Nanobody side chains against a bacterial CRM domain

The surface this nanobody covers is formed mainly by two helices and their neighbouring loops, where acidic side chains lie beside a patch of methionine, alanine and other nonpolar residues. It belongs to a bacterial CRM domain-containing protein. All structures and binding effects described here are inferred by computation, not measured.

The target sequence is: MTGKERAVFRKQANTLTPIFQIGKGDISDNMVEAVDAALEKRELIKLSVLETAGLSARDAAEMLSAATGSEVIQCIGRKFVLYRKREED

The starting nanobody is: QVQLVETGGGLVQPGGSLRLSCTASGFTFDDYAMNWVRQAPGKGLEWLSSINRDGKNFLYADSVKGRFTISRDNAKNTLYLQMNSLQPDDTAVYFCAKRAEEPSGRLGFYWGQGTQVTVSS

Structure prediction before any mutation:
Amino acid sequence: MTGKERAVFRKQANTLTPIFQIGKGDISDNMVEAVDAALEKRELIKLSVLETAGLSARDAAEMLSAATGSEVIQCIGRKFVLYRKREED
Amino acid sequence: QVQLVETGGGLVQPGGSLRLSCTASGFTFDDYAMNWVRQAPGKGLEWLSSINRDGKNFLYADSVKGRFTISRDNAKNTLYLQMNSLQPDDTAVYFCAKRAEEPSGRLGFYWGQGTQVTVSS
């Protein structure tokens, strides 16, 4: 990913509403599957980490990006944004 | 200088077990989530498992779930992977890895030299 492409995604990320919340229950297998599916549909998604979570946003971003093969576009406060380019069908 | 050193690989028969270790130095080990990945001959990297900083949260790839167990000992700066019920498709070089922020702001990977695991009858 080029620096110009990354800058575009970071601008898009600023307007995203989180579609997943990570709470007391950690990152479950079901959440990994849901995040994987959302990346395939949308390519760029935002997640939030609730104060009740046992994980920091940095931990969650690191673990989910590794599990889904996605890239962390930004991690600010309790929110982070993942990107994964999908293959054209 | 960041160093990750994997040990514990070897030759085992199908159904066998191995325990891999990864000793970390050159960074604050308990500030990072840690990962195991592997690369089979002629294949790309496959993510296997992750564990968060305090060792209380962990994830597994479906291919190893129920057979592999990730753990860490922050006092010893060491990451572990207990591998049970090994099969020939588990043959690979196994790496421990951490995510690292690149100058671009992207989270990349830093990994060690790896340890060879060969499962053959």

Numbering runs sequentially along each chain, not by an antibody scheme. Of the binder's three variable loops, CDR1 meets target Glu62, CDR2 covers the area around target Asp59 and Met63, and CDR3 reaches target Ser65, Ala66 and Glu71. In the binder's framework, Trp47 rests on target Ala66 and Ala67, and Lys65 pairs with target Asp29. Each design is made from the best so far, the incumbent, and compared with it. Substitutions are always in the binder and carry forward only when their design becomes the incumbent.

Design 1 combines p.Asn52Ser in CDR2 with p.Arg106Pro in CDR3. Asn52 lies against target Leu55 and Asp59, while Arg106 forms a salt bridge with target Glu71 but sits beside target Arg6. The pair is predicted to be advantageous, and this design becomes the incumbent. Ser52 retains the Asp59 contact, Pro106 has no steady partner, and binder Arg53 and Asn57 gain hydrogen bonds to target Asp59 and Asp26, respectively. A smaller residue may let CDR2 settle, and removing an arginine may relieve repulsion, but the effects cannot be separated.

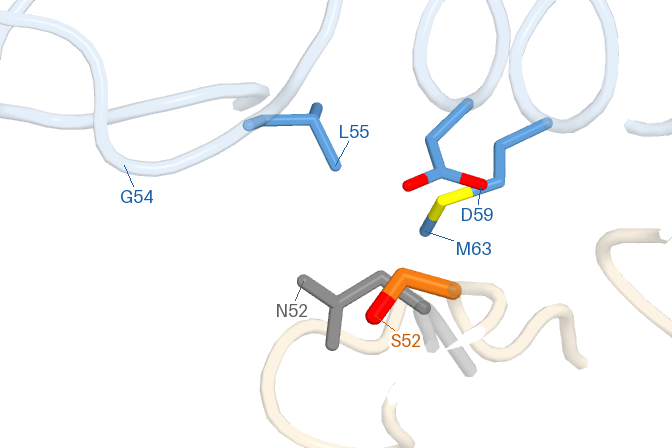
The p.Asn52Ser site, with the old side chain in gray, the new one in orange, and target Gly54, Leu55, Asp59 and Met63 in blue. Dashes in these pictures mark polar contacts in a single prediction; the text counts only contacts that most of the models share.

Design 2 carries p.Ala33Gly in CDR1 and p.Ser52Thr. Ala33 touches target Glu62 and hydrogen bonds to it through the backbone; Ser52 touches target Asp59. The modelled interface deteriorates. Gly33 hardly reaches Glu62, Thr52 adds contact with target Met63, and both recently gained CDR2 hydrogen bonds disappear. Glycine's flexibility or threonine's extra methyl group may unsettle the loops.

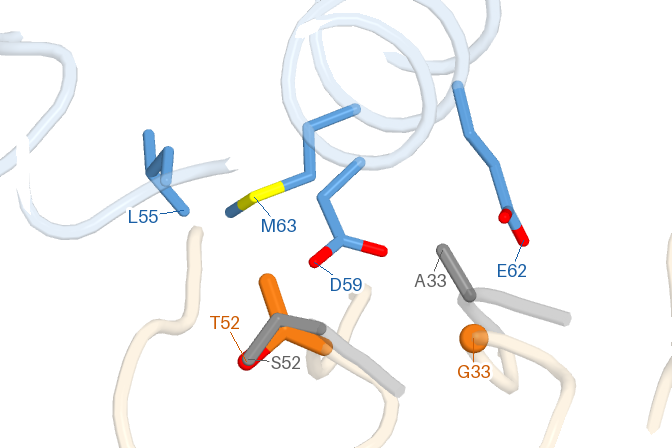
The p.Ser52Thr and p.Ala33Gly sites with target Leu55, Asp59, Glu62 and Met63.

Design 3 replaces two arginines, through p.Arg53Tyr in CDR2 and p.Arg99Asn in CDR3. Arg53 forms a salt bridge with target Asp59 and a hydrogen bond with Ser56, close to the target's positive Arg58. Arg99 lies against target Glu62 and Val72. This is a far poorer predicted binder. No reliable bound arrangement emerges, so any explanation is tentative, though losing two positive charges opposite an acidic helix could contribute.

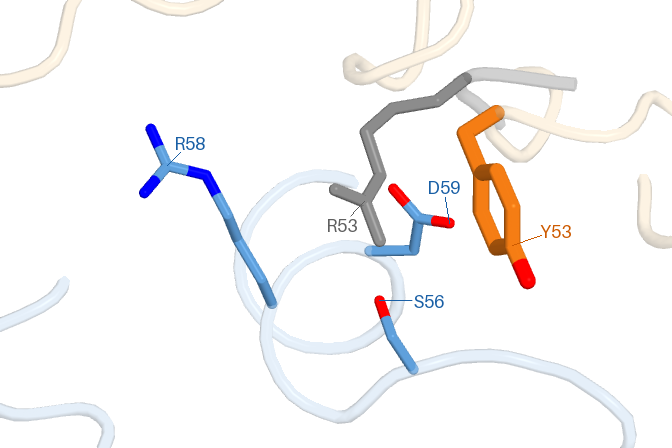
The p.Arg53Tyr site with target Ser56, Arg58 and Asp59.

Design 4 makes p.Glu101Gln at a CDR3 position with no steady target contact. The substitution is predicted to be tolerated, with about the same binding, and the incumbent stays. Gln101 also lacks a partner, and although binder Arg99 leaves target Val72, the charge at position 101 appears to matter little.

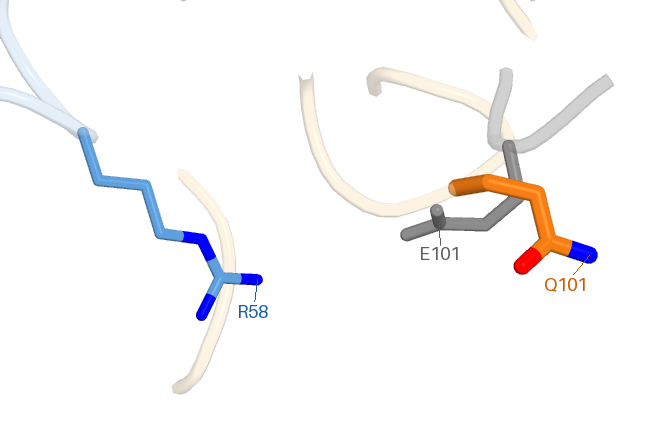
The p.Glu101Gln site with target Arg58.

Design 5 pairs p.Arg99Lys with p.Phe109Asp, both in CDR3. Arg99 contacts target Glu62 and Val72, and Phe109 rests on target Ala66. The result is expected to be a stronger binder and takes over as incumbent. The nanobody shifts, and Lys99 lies along target Glu62, Ser65 and Ala66, hydrogen bonding to the backbone of Ser70. Binder Asn57 switches its hydrogen bond from target Asp26 to the Gly54 backbone, while Asp109 makes no steady contact. Lysine may suit the end of this helix, where backbone carbonyls are typically exposed, but either substitution could drive the shift.

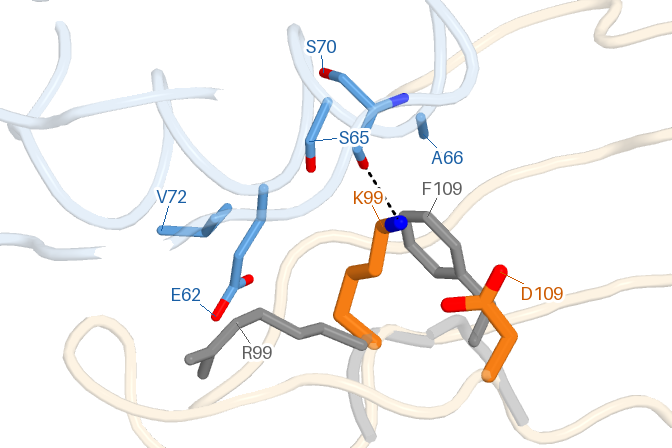
The p.Arg99Lys and p.Phe109Asp sites with target Glu62, Ser65, Ala66, Ser70 and Val72.

Design 6 contains p.Ala33Gly and p.Pro106Arg. Ala33 holds its backbone hydrogen bond to target Glu62, whereas Pro106 only grazes target Arg6. Together they are predicted to weaken binding. Arg106 reaches target Gly69, but Gly33 makes only glancing contacts and binder Lys99 loses its bond to target Ser70. Both designs with Gly33 lose the Glu62 bond, suggesting that alanine helps position this backbone.

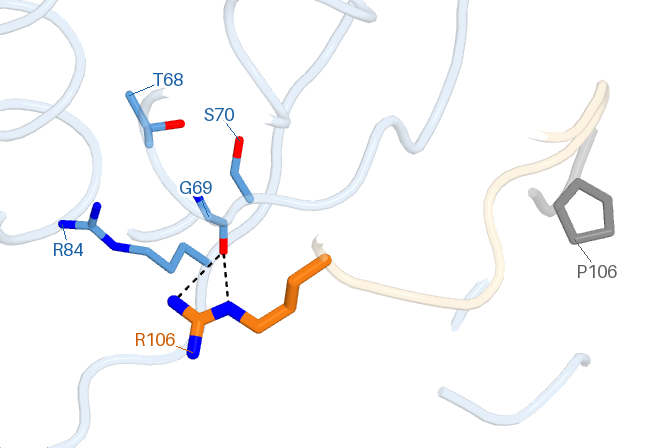
The p.Pro106Arg site with target Thr68, Gly69, Ser70 and Arg84, the old binder laid onto the new pose.

Design 7 introduces p.Ser52Arg and p.Pro106Tyr. Ser52 sits against target Asp59, and Pro106 is at the edge of contact with target Arg6. The combination is predicted to be severely damaging. The nanobody cannot be placed with confidence, leaving no new contacts to interpret. Arginine might seem a good partner for aspartate, but there may be too little room for one or both larger residues.

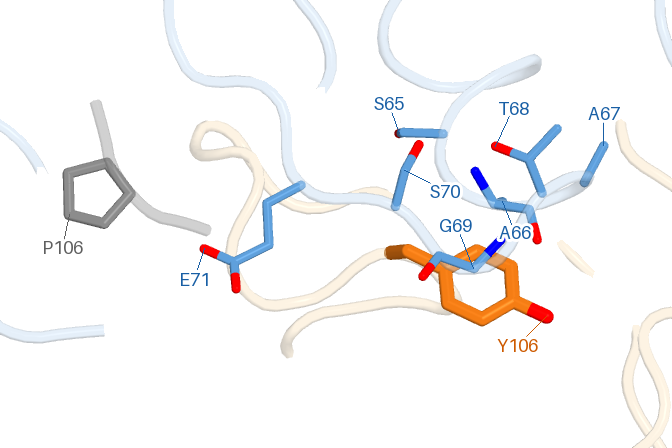
The p.Pro106Tyr site with target Ser65 through Glu71, the variant laid onto the incumbent's pose.

Design 8 makes p.Ser104Tyr in CDR3, where the serine has no steady partner. It is a poorer predicted binder. Tyr104 reaches target Arg10, so the contacts do not explain the decline. An added contact need not be a favorable one.

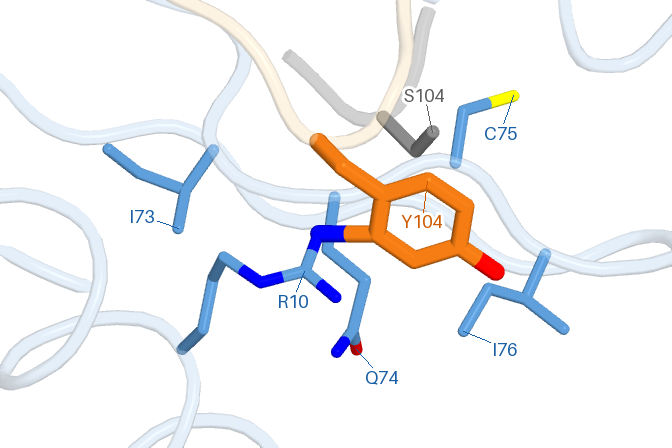
The p.Ser104Tyr site with target Arg10 and Ile73 through Ile76.

Design 9 joins p.Asp31His in CDR1 to p.Asn57Lys in CDR2. Asp31 brushes target Arg58; Asn57 touches target Leu55 and bonds to the Gly54 backbone. The modelled interface improves, giving a new incumbent. His31 has no steady contact, while Lys57 lies along target Gly54 and Leu55 and forms a salt bridge with Asp26. Lysine's long, positively tipped chain is the likelier cause, although this design does not isolate it.

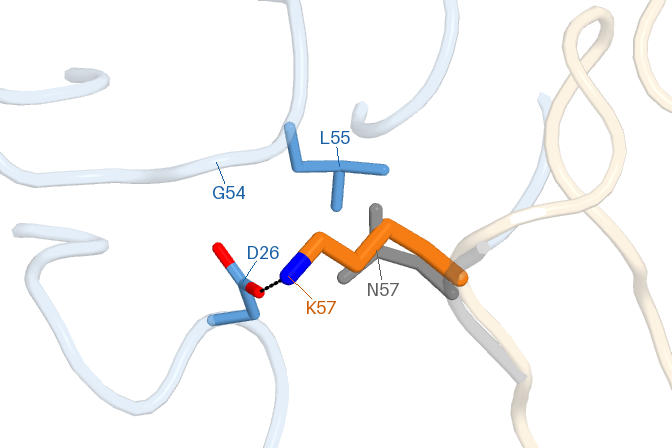
The p.Asn57Lys site with target Asp26, Gly54 and Leu55.

Design 10 carries p.Lys57Tyr alone, replacing the partner of target Asp26. The substitution is predicted to weaken binding. Tyr57 still covers target Gly54 and Leu55 but loses Asp26, which suggests that the charge pair contributes something packing alone does not supply.

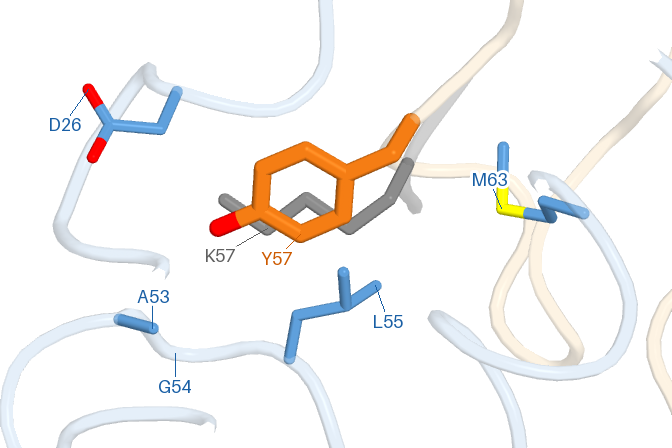
The p.Lys57Tyr site with target Asp26, Ala53, Gly54, Leu55 and Met63.

Design 11 changes neighbours in CDR1, with p.Tyr32Arg and p.Ala33Met. Tyr32 scarcely meets target Glu62, to which Ala33 is hydrogen bonded. A much weaker binder is expected. Arg32 gains a salt bridge with Glu62 and Met33 reaches target Met63, but the backbone bond at position 33 is lost, as are the contacts of binder Asn35 with target Ala66 and binder Ser52 with target Asp59. Binder Lys99 also releases target Ser70. Added bulk may be pushing the surfaces apart.

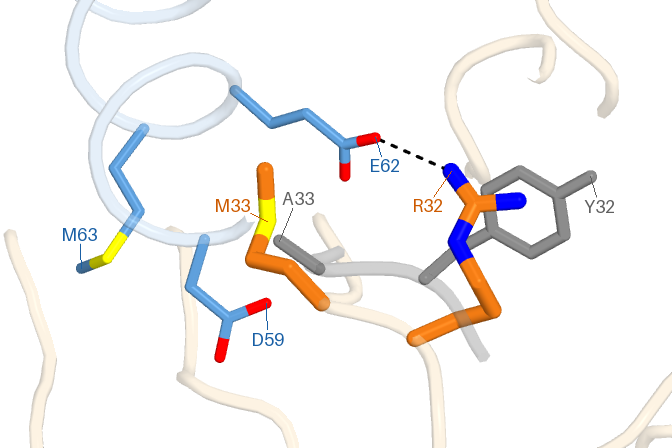
The p.Ala33Met and p.Tyr32Arg sites with target Asp59, Glu62 and Met63.

Design 12 makes p.Leu59Tyr in CDR2, where leucine nestles among target Ile27, Val32 and Met63. The modelled interface deteriorates sharply. Tyr59 keeps Ile27 and Val32 and hydrogen bonds to target Asp29, but leaves Met63. A branched aliphatic chain probably fits this nonpolar patch better than a long ring with a polar tip.

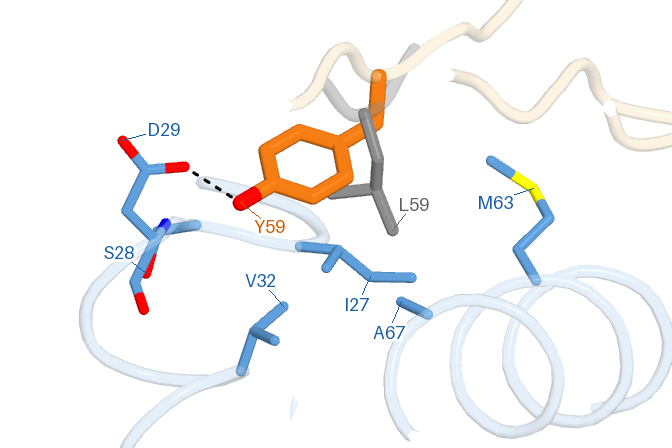
The p.Leu59Tyr site with target Ile27, Ser28, Asp29, Val32, Met63 and Ala67.

Design 13 combines p.Lys99Leu and p.Leu107Phe in CDR3. Lys99 touches target Glu62 and Ser65 and bonds to the Ser70 backbone; Leu107 skims target Ala66 and Gly69. The pair is predicted to be damaging. Leu99 retains only Glu62, Phe107 remains marginal, and binder Asn35 leaves Ala66. Leucine's side chain cannot donate a hydrogen bond, a plausible part of the cost.

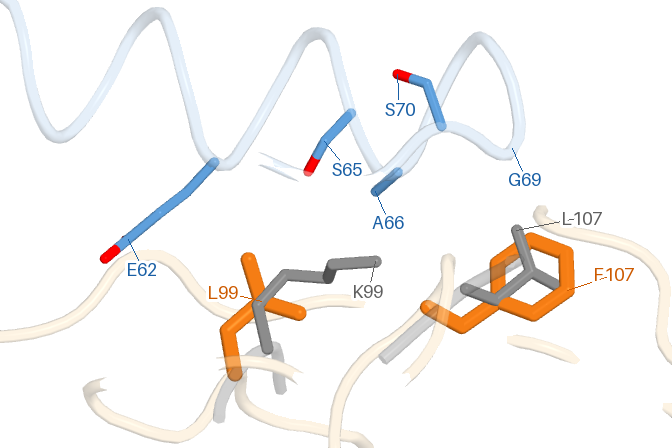
The p.Lys99Leu and p.Leu107Phe sites with target Glu62, Ser65, Ala66, Gly69 and Ser70.

Design 14 brings together p.Asn35Val in CDR1 and p.Pro106Gln. In the present incumbent, Asn35 rests on target Ala66 and Pro106 on target Gly69. This design is expected to be a weaker binder. Val35 keeps its contact, whereas Gln106 has no steady one. Losing proline's rigidity may loosen CDR3, though valine could also be responsible.

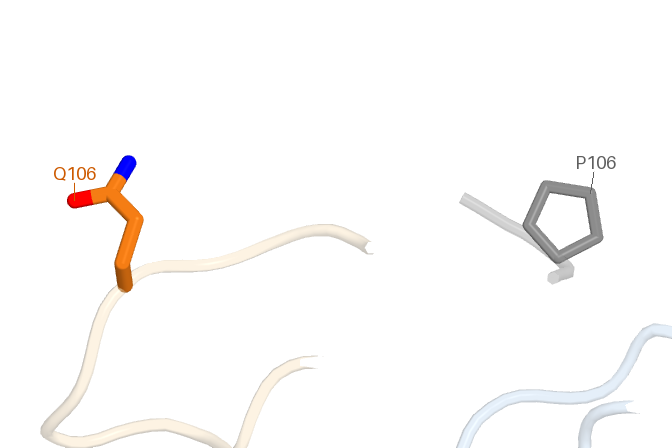
The p.Pro106Gln site, the old binder laid onto the new pose, with no target residue near enough to draw.

Design 15 has p.Lys57Tyr and p.Lys99Asp, replacing the lysines that engage target Asp26 and the Ser70 backbone. Binding is predicted to weaken greatly. No dependable pose is found. Since Tyr57 alone costs less, Asp99 probably adds to the damage, perhaps by bringing negative charge near target Glu62.

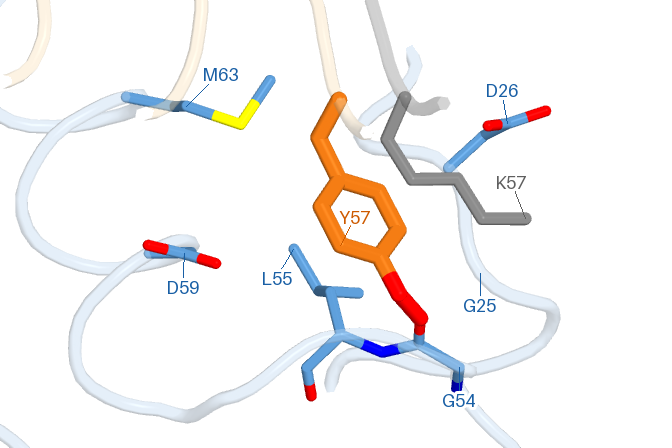
The p.Lys57Tyr site with target Gly25, Asp26, Gly54, Leu55, Asp59 and Met63.

Design 16 pairs p.Arg53Ser with p.Lys57Tyr. The old residues form salt bridges with target Asp59 and Asp26, respectively. Predicted binding is essentially unchanged, and the incumbent stays. Ser53 hydrogen bonds to Asp59 through both side chain and backbone, while Tyr57 bonds to the backbone of target Ala53. Because Tyr57 alone is unfavorable, serine appears to offset its cost.

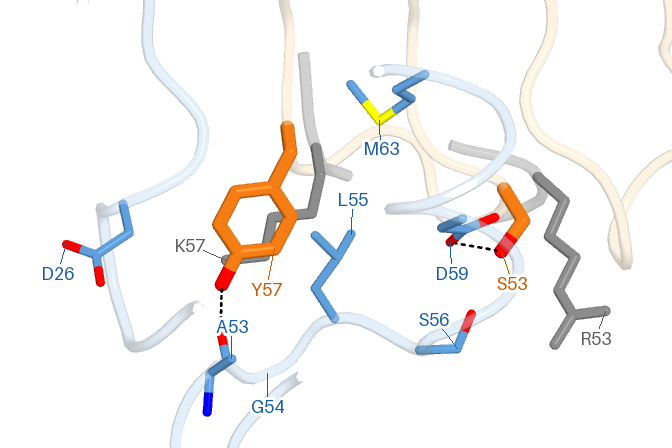
The p.Lys57Tyr and p.Arg53Ser sites with target Asp26, Ala53 through Ser56, Asp59 and Met63.

Design 17 introduces p.Ala33Arg and p.Leu107Trp. Ala33 sits against target Glu62, and Leu107 lightly touches target Ala66 and Gly69. The outcome is a far poorer predicted binder. There is no trustworthy pose to inspect, but the result agrees with design 11 in suggesting little room at position 33, even for a complementary charge.

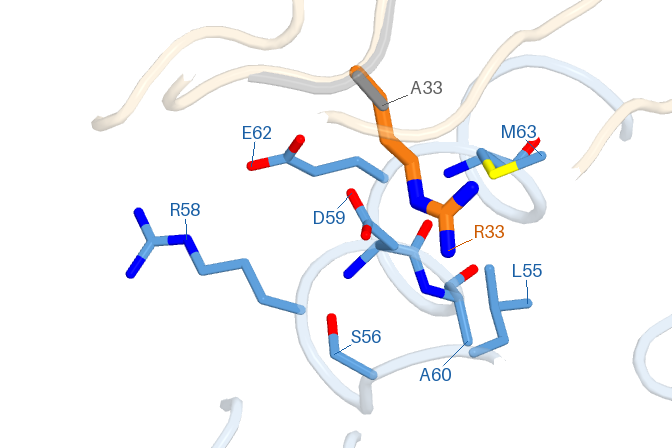
The p.Ala33Arg site with target residues including Asp59, Glu62 and Met63, the variant laid onto the incumbent's pose.

Design 18 contains p.Ser52Asn and p.Arg53Trp. Both old residues touch target Asp59, the arginine through a salt bridge and a backbone bond. The changes are predicted to be damaging. Asn52 adds a hydrogen bond to Asp59 and contact with target Leu55, but Trp53 keeps only the backbone bond. Crowding, or the loss of a side-chain partner for Asp59 at position 53, may outweigh those gains.

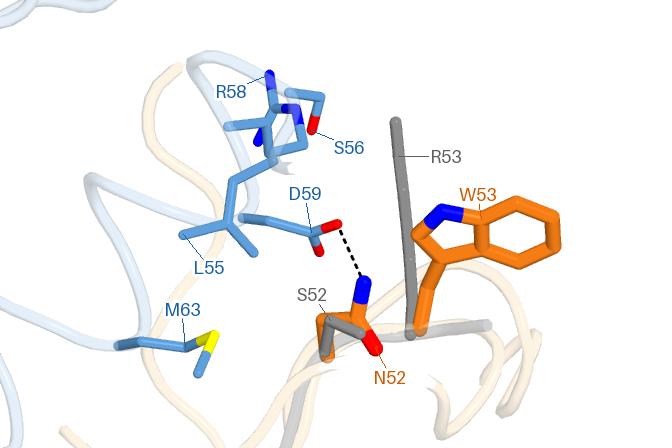
The p.Ser52Asn and p.Arg53Trp sites with target Leu55, Ser56, Arg58, Asp59 and Met63.

Design 19 makes p.Arg53Ser alone, replacing the arginine paired with target Asp59. It is predicted to strengthen binding, and the design becomes the incumbent. Ser53 preserves the backbone bond and exchanges the salt bridge for a hydroxyl hydrogen bond. A short, neutral donor may satisfy Asp59 without immobilizing a long side chain or placing positive charge near target Arg58.

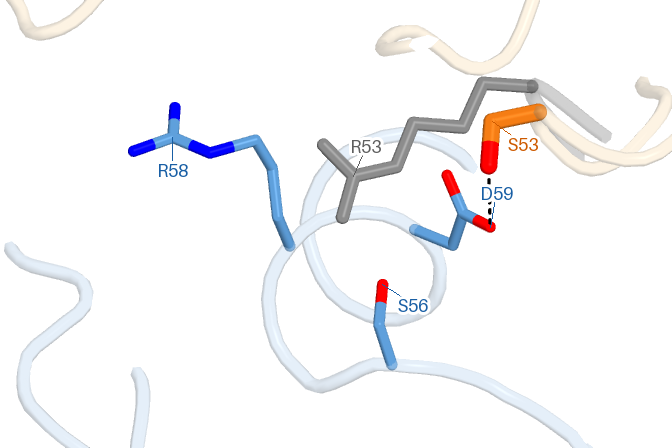
The p.Arg53Ser site with target Ser56, Arg58 and Asp59.

Design 19 is the best overall, a far better predicted binder than the start, with a confidently modelled interface. It carries p.Asp31His, p.Asn52Ser, p.Arg53Ser, p.Asn57Lys, p.Arg99Lys, p.Arg106Pro and p.Phe109Asp.

Its sequence is: QVQLVETGGGLVQPGGSLRLSCTASGFTFDHYAMNWVRQAPGKGLEWLSSISSDGKKFLYADSVKGRFTISRDNAKNTLYLQMNSLQPDDTAVYFCAKKAEEPSGPLGDYWGQGTQVTVSS

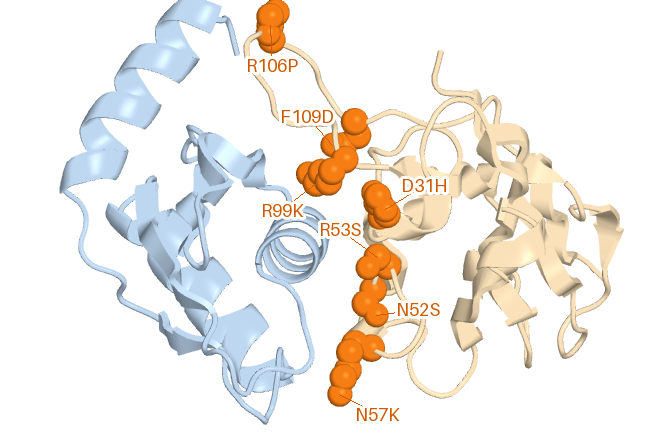
The whole final complex, with the target in pale blue, the binder in pale orange, and side chains that differ from the start as orange spheres.

Against this target, the predictions favor small residues facing the helix that bears Asp59 and Glu62: alanine at binder position 33 and serine at 52 and 53. To either side they favor lysines, at 57 to reach target Asp26 and at 99 to lie along target Glu62 and bond to the Ser70 backbone. Binder Leu59 suits the nonpolar patch at target Ile27 and Met63. The preferences at 53, 57 and 59 rest on single substitutions, while those at 33, 52 and 99, and for proline at 106, come from paired changes and are less certain. Binder Asn35, Trp47, Ser50 and Lys65 complete the interface, though the last three are never varied.

The predictions argue against glycine or bulk at binder position 33, larger residues at 52, tyrosine at 57, 59 or 104, and loss of the positive charge at 99. Across the surface, they favor preserving close fit and backbone hydrogen bonds over adding contacts with bigger side chains.